The target was a DUF86 domain-containing protein.

Target sequence: MFDTELALDTLSQIKDTLSMIMARTSHIHKVDDFYMNESGMILLDSVCMKLVAVGEAIKNLDKITNKELLLKYPAVNWKDIKGMRDIIVHHYFDIDASVILYSLQKEVPDLYSTICVMLRDLSR

Starting minibinder sequence: NNKILIFLARHRAQRIFLEIMAADDDDDDDDDDDDDRRDRERIDIAFKLSNLFFEFLQKLIEDQ

Predicted complex (target, then binder):
Amino acid sequence: MFDTELALDTLSQIKDTLSMIMARTSHIHKVDDFYMNESGMILLDSVCMKLVAVGEAIKNLDKITNKELLLKYPAVNWKDIKGMRDIIVHHYFDIDASVILYSLQKEVPDLYSTICVMLRDLSR
Amino acid sequence: NNKILIFLARHRAQRIFLEIMAADDDDDDDDDDDDDRRDRERIDIAFKLSNLFFEFLQKLIEDQ
Repeated sequence: MFDTELALDTLSQIKDTLSMIMARTSHIHKVDDFYMNESGMILLDSVCMKLVAVGEAIKNLDKITNKELLLKYPAVNWKDIKGMRDIIVHHYFDIDASVILYSLQKEVPDLYSTICVMLRDLSR
Repeated sequence: NNKILIFLARHRAQRIFLEIMAADDDDDDDDDDDDDRRDRERIDIAFKLSNLFFEFLQKLIEDQ
């Protein structure tokens, strides 16, 4: 059995960060919305950094849980989530904002929902 | 020029963050090195920096 308190702390960090991403990007519906002004571009930077942090935390969660927990939640493509971190870190200046927008629209809400379920399941 | 200042500040923040996050990428985490404290510190730094840079850069824009 793994360190449940550490896993819960990690999940809480991820949840709070995803909540913040979604709250701050609720007005972003297309790539141009990021590029309208400096504030949008700074938001894009922040989202990228937060997605890297989330990816790192998910890699760590997988390690903490002996690579057994994430398998119980197959609705999320965990490989894609972890891979996003590597893409951003190694290709930041080449990254297409459409990739980030796709993640915001398709991956982040499902991930947030799953993290909330994991928190409830482990808190029992 | 304020636009140039914002561009340079953004670029510096991006480079600092990426340098920190790319540190030890040459380490294969499959080696099961048990330095969990280092992993937690990097994760904590990533979360904190993402908020700090956002707040700093927003303030810089407001001060224009």

All structures and binding effects described here were predicted by computation, and none was measured in an experiment.

Round 1 tried R10E+I61G, and predicted affinity decreased sharply. Binder Arg10 had formed a salt bridge with target Asp45 and, like binder Ile61, had rested against target Ile42. The variant could not be placed reliably on the target. Glutamate may have repelled Asp45 while glycine removed a nonpolar contact, but the two effects could not be separated.

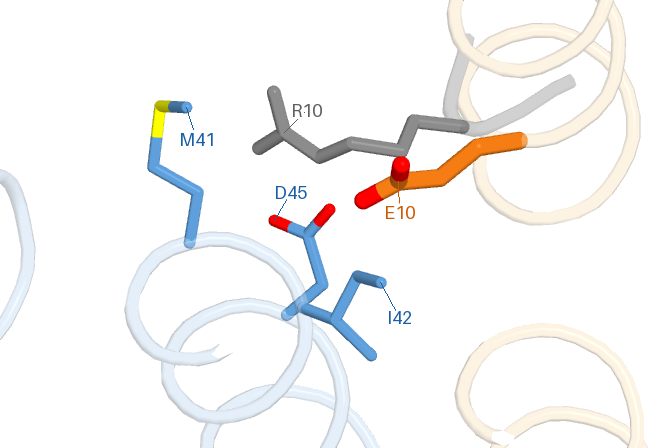
R10E is shown with the old side chain in gray, the new one in orange, and target Met41, Ile42 and Asp45 in blue. Throughout, dashed lines are the polar contacts of just the one model drawn; the description keeps to bonds found in a majority of the models.

In round 2, F54Y made predicted binding stronger and became the baseline. On the binder's second helix, the ring stayed against target Arg24, Leu43 and Ser46 but left Ile42, while binder Ser50 gained a backbone hydrogen bond to target Ser46. Tyrosine may have suited this partly polar patch, although no hydrogen bond from its hydroxyl appeared.

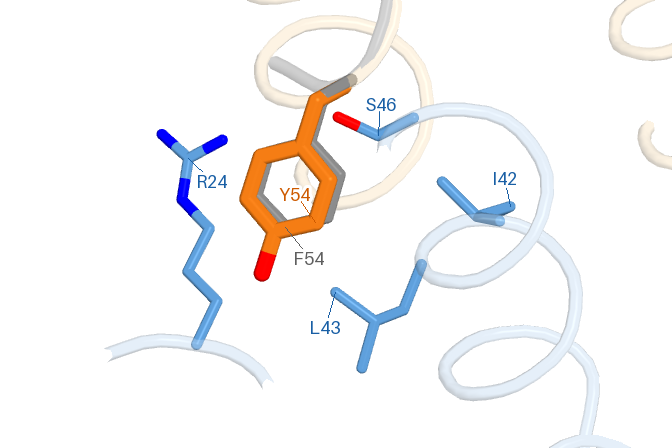
F54Y is shown beside target Arg24, Ile42, Leu43 and Ser46.

Round 3 introduced A22K+N51E, and predicted affinity increased. Binder Asn51 had hydrogen-bonded to target Lys50, whereas glutamate formed salt bridges with both Lys50 and Arg24. On the first helix, binder Lys22 settled against target Val89, which alanine had only grazed. Charge pairing was a plausible reason for the gain, though neither replacement was tested alone. Both were carried forward.

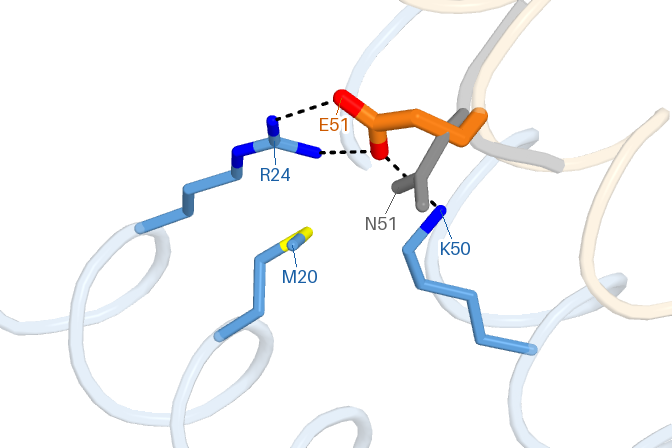
N51E is shown with target Met20, Arg24 and Lys50.

With D25G in round 4, predicted binding was essentially unchanged, and the baseline stayed. Binder Asp25's salt bridge to target Arg85 and hydrogen bond to target His90 disappeared. Nearby aspartates may have compensated, as binder Asp26 took over the bond to His90 and binder Asp30 paired with target Lys67.

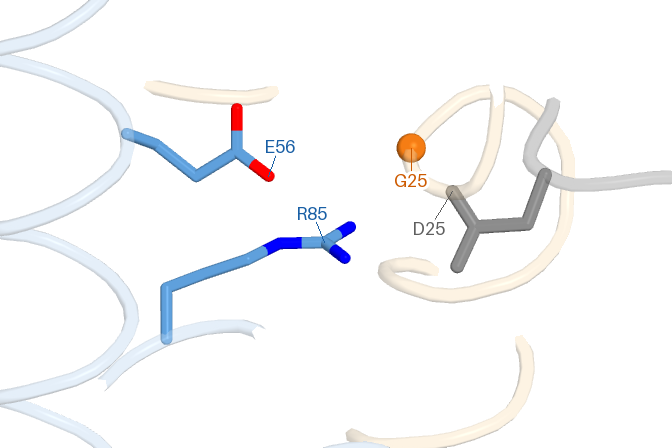
D25G is shown near target Glu56 and Arg85, with the old binder overlaid on the new pose.

Round 5 tested Q14P+Y54L, and predicted binding was much weaker. Binder position 14 lost its hydrogen bond to target Asp45, and position 54 lost touch with target Leu43. Proline lacks the backbone NH that a helix needs and probably disturbed the first helix, though losing the aromatic ring may also have mattered.

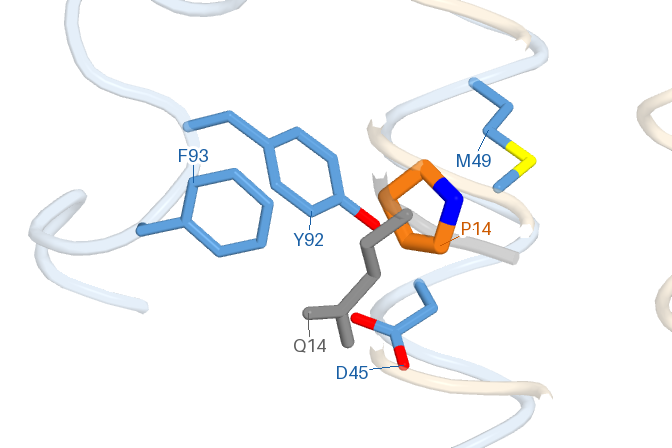
Q14P is shown among target Asp45, Met49, Tyr92 and Phe93.

Round 6 combined R10F+L57K, and predicted affinity decreased greatly. Binder Phe10 kept none of arginine's contacts with target Met41, Ile42 and Asp45. Binder Lys57 still lay against Ile42 and formed its own salt bridge to Asp45, but restoring that charge pair from the other helix was apparently not enough.

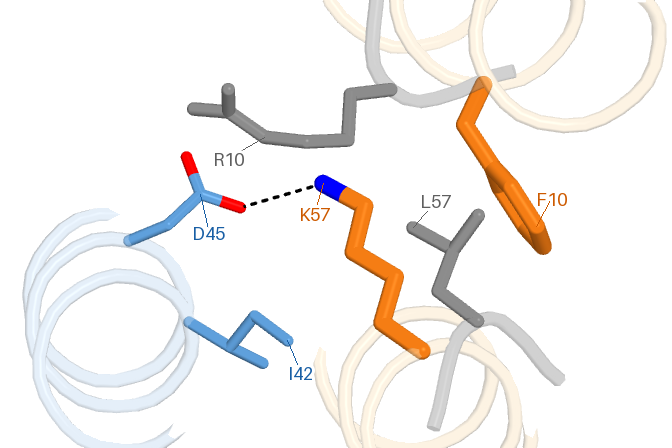
R10F+L57K is shown by target Ile42 and Asp45, with the old binder superimposed on the new pose.

In round 7, L57Q left predicted affinity about the same and was not kept. Binder Gln57 leaned on target Ile42 as leucine had, suggesting that a polar side chain of similar size could fill this place.

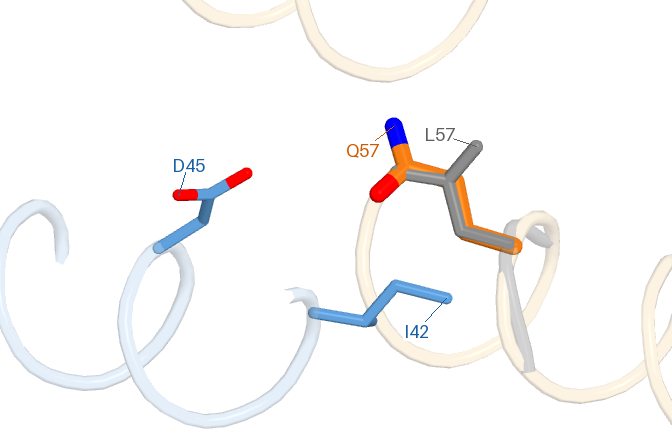
L57Q is shown next to target Ile42 and Asp45.

Q14H+Y54F, in round 8, gave weaker predicted binding. Binder His14 hydrogen-bonded to target Tyr92 as well as Asp45, and binder Phe54 regained target Ile42, but binder Gln58 lost its hold on target Ser39. Undoing the favorable replacement from round 2 may have explained the decline, leaving histidine's own effect uncertain.

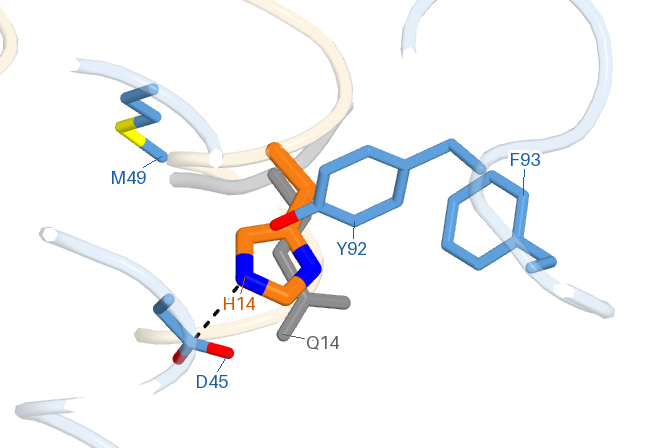
Q14H is shown with target Asp45, Met49, Tyr92 and Phe93.

Round 9 tried Q58T, and predicted binding held steady, so the baseline was retained. Binder Gln58 had hydrogen-bonded to the side chain and backbone of target Ser39, whereas threonine only brushed target Ile42. Those bonds therefore seemed to contribute little.

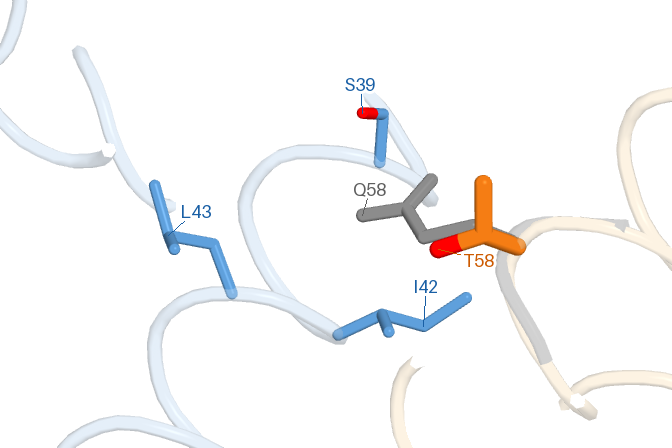
Q58T is shown near target Ser39, Ile42 and Leu43.

After L57A in round 10, predicted affinity decreased steeply. Alanine still touched target Ile42, but contacts around it shifted: binder Phe53 met target Ile42 and Asp45, and binder Ile6 left target Glu38. Since glutamine had been tolerated here, alanine was probably too small to fill the space.

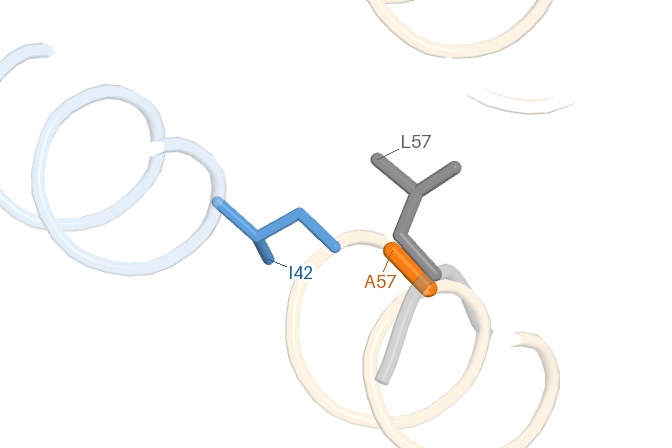
L57A is shown against target Ile42.

Round 11 paired R10F+F17M and yielded far weaker predicted binding. Binder Phe10 again found no lasting partner, giving up the salt bridge to target Asp45. Binder Met17 retained target Met49 but lost Val52, which the aromatic ring had also covered. Either loss could have contributed.

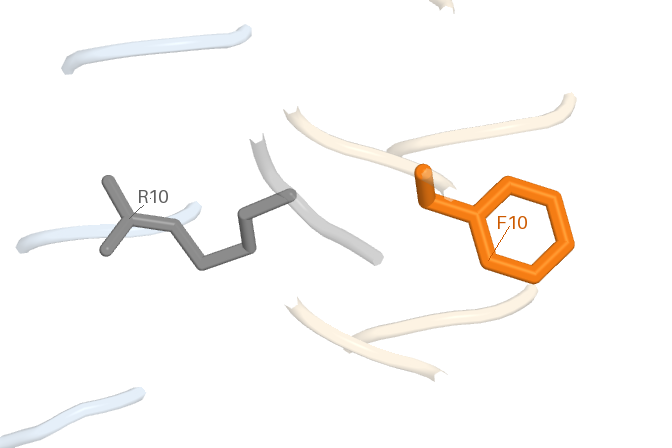
R10F is shown with the old binder overlaid on the new pose and no target residue near enough to draw.

Round 12 brought Q14L+E51P, with a large decrease in predicted affinity. No dependable bound structure emerged. The replacements removed the binder groups that had bonded to target Asp45, Arg24 and Lys50, and proline may also have distorted the second helix.

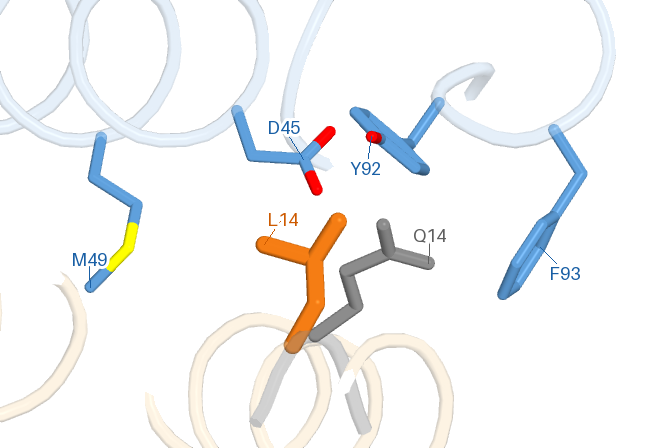
Q14L is shown beside target Asp45, Met49, Tyr92 and Phe93.

For A46Q+L57I in round 13, predicted binding was weaker. Binder Ala46 had sat against target Ala53, but glutamine only skimmed Ala53 and Glu56. Binder Ile57 preserved the contact with target Ile42. Glutamine may have been too bulky for its site, or the β-branched isoleucine less suited to the helix.

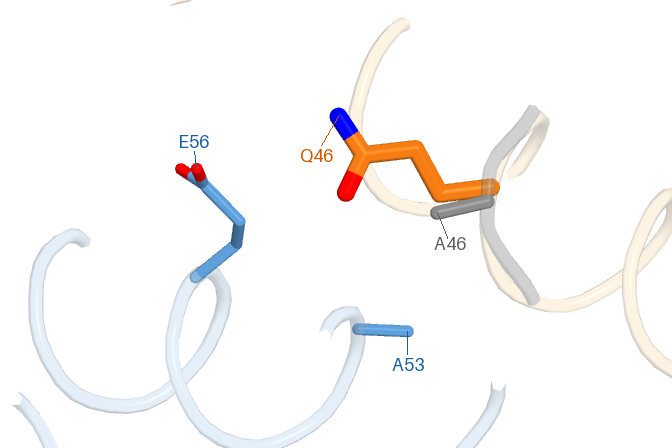
A46Q is shown facing target Ala53 and Glu56.

Round 14 tested D39K+I43T, which increased predicted affinity and entered the baseline. Binder Ile43 had lain against target Glu56, Ala57 and Asn60, and threonine added hydrogen bonds to Glu56 and Asn60. Binder Lys39 gave up aspartate's salt bridge with target Lys63 and made only glancing contacts. A hydroxyl suited to these polar neighbors offered one explanation, but the replacements were not tested separately.

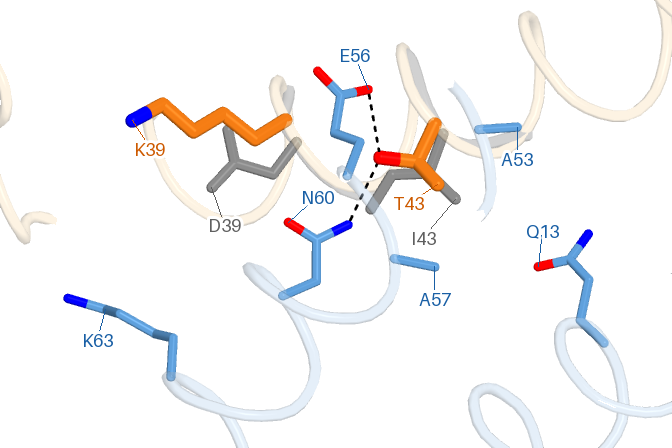
D39K+I43T is shown with target residues including Glu56, Ala57, Asn60 and Lys63.

In round 15, S50N made predicted binding much weaker. Binder Ser50 had nestled against target Met49 and Lys50, bonding to Lys50 through both side chain and backbone. Asparagine gained a hydrogen bond to target Ser46 but lost the packing and backbone bond with Lys50, and binder Arg42 lost its salt bridge to target Glu56. The larger side chain probably did not fit this close approach.

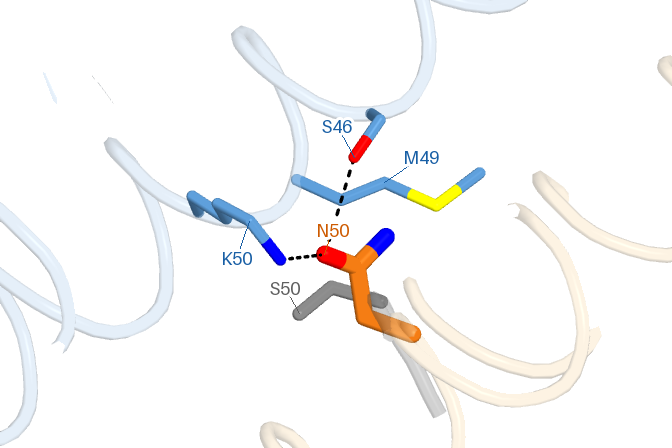
S50N is shown among target Ser46, Met49 and Lys50.

Round 16 introduced K3M+F17K, and predicted affinity decreased heavily. Binder Lys3 had scarcely reached target Glu38, whereas binder Phe17 had covered target Met49 and Val52. The new pose was too uncertain to interpret, but placing a charge on that nonpolar patch was a plausible cost.

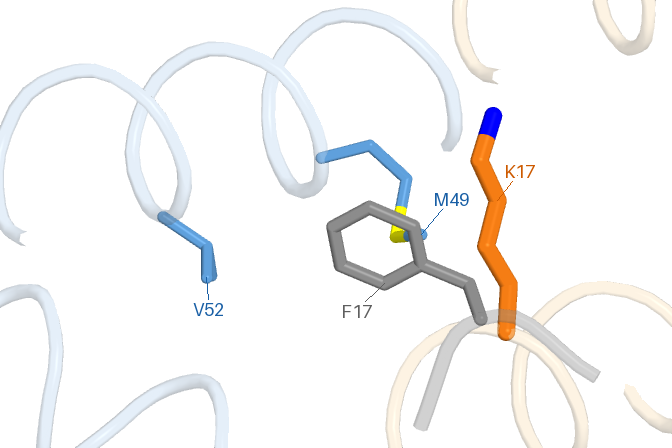
F17K is shown with target Met49 and Val52.

Q14M+R40H, in round 17, produced no appreciable change in predicted binding and was not adopted. Binder Met14 lost glutamine's hydrogen bond to target Asp45 and its contact with Phe93, but reached target Met49. Binder His40 stayed on target Leu6, left Asn60, touched Asp9 and hydrogen-bonded to Thr10. The replacements may have been individually neutral or may have offset each other.

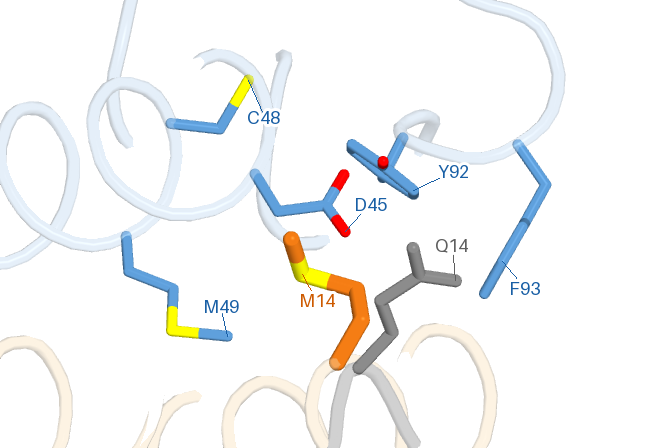
Q14M is shown near target Asp45, Cys48, Met49, Tyr92 and Phe93.

The best design overall was the baseline from round 14, carrying A22K+D39K+I43T+N51E+F54Y. Its predicted binding was far stronger than that of the starting design, and its interface was modelled with confidence.

Final sequence: NNKILIFLARHRAQRIFLEIMKADDDDDDDDDDDDDRRKRERTDIAFKLSELFYEFLQKLIEDQ

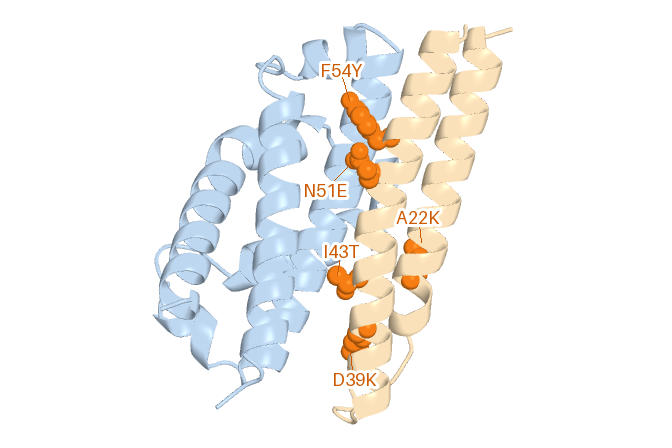
The final complex is shown with the target in pale blue, the binder in pale orange and the replaced side chains as orange spheres.

Overall, the predictions favored two binder helices with nonpolar packing flanked by matched polar groups. On the first helix, they favored Arg10 opposite target Asp45 and aromatic Phe17 over target Met49 and Val52, although both were changed only in paired replacements. On the second, they favored small Ser50, Tyr54 beside target Arg24, and a leucine-sized residue at 57 against target Ile42. Paired replacements also supported small Ala46, acidic Glu51 facing target Arg24 and Lys50, and Thr43 bonding to target Glu56 and Asn60. Binder Leu18 and Phe47 packed broadly against the target but were never varied, while binder Asp25 and Gln58 appeared replaceable.

The predictions argued against enlarging binder Ser50 to asparagine or shrinking Leu57 to alanine. On the evidence of paired replacements, they also disfavored losing Arg10, putting a charge at position 17 and placing proline within either helix.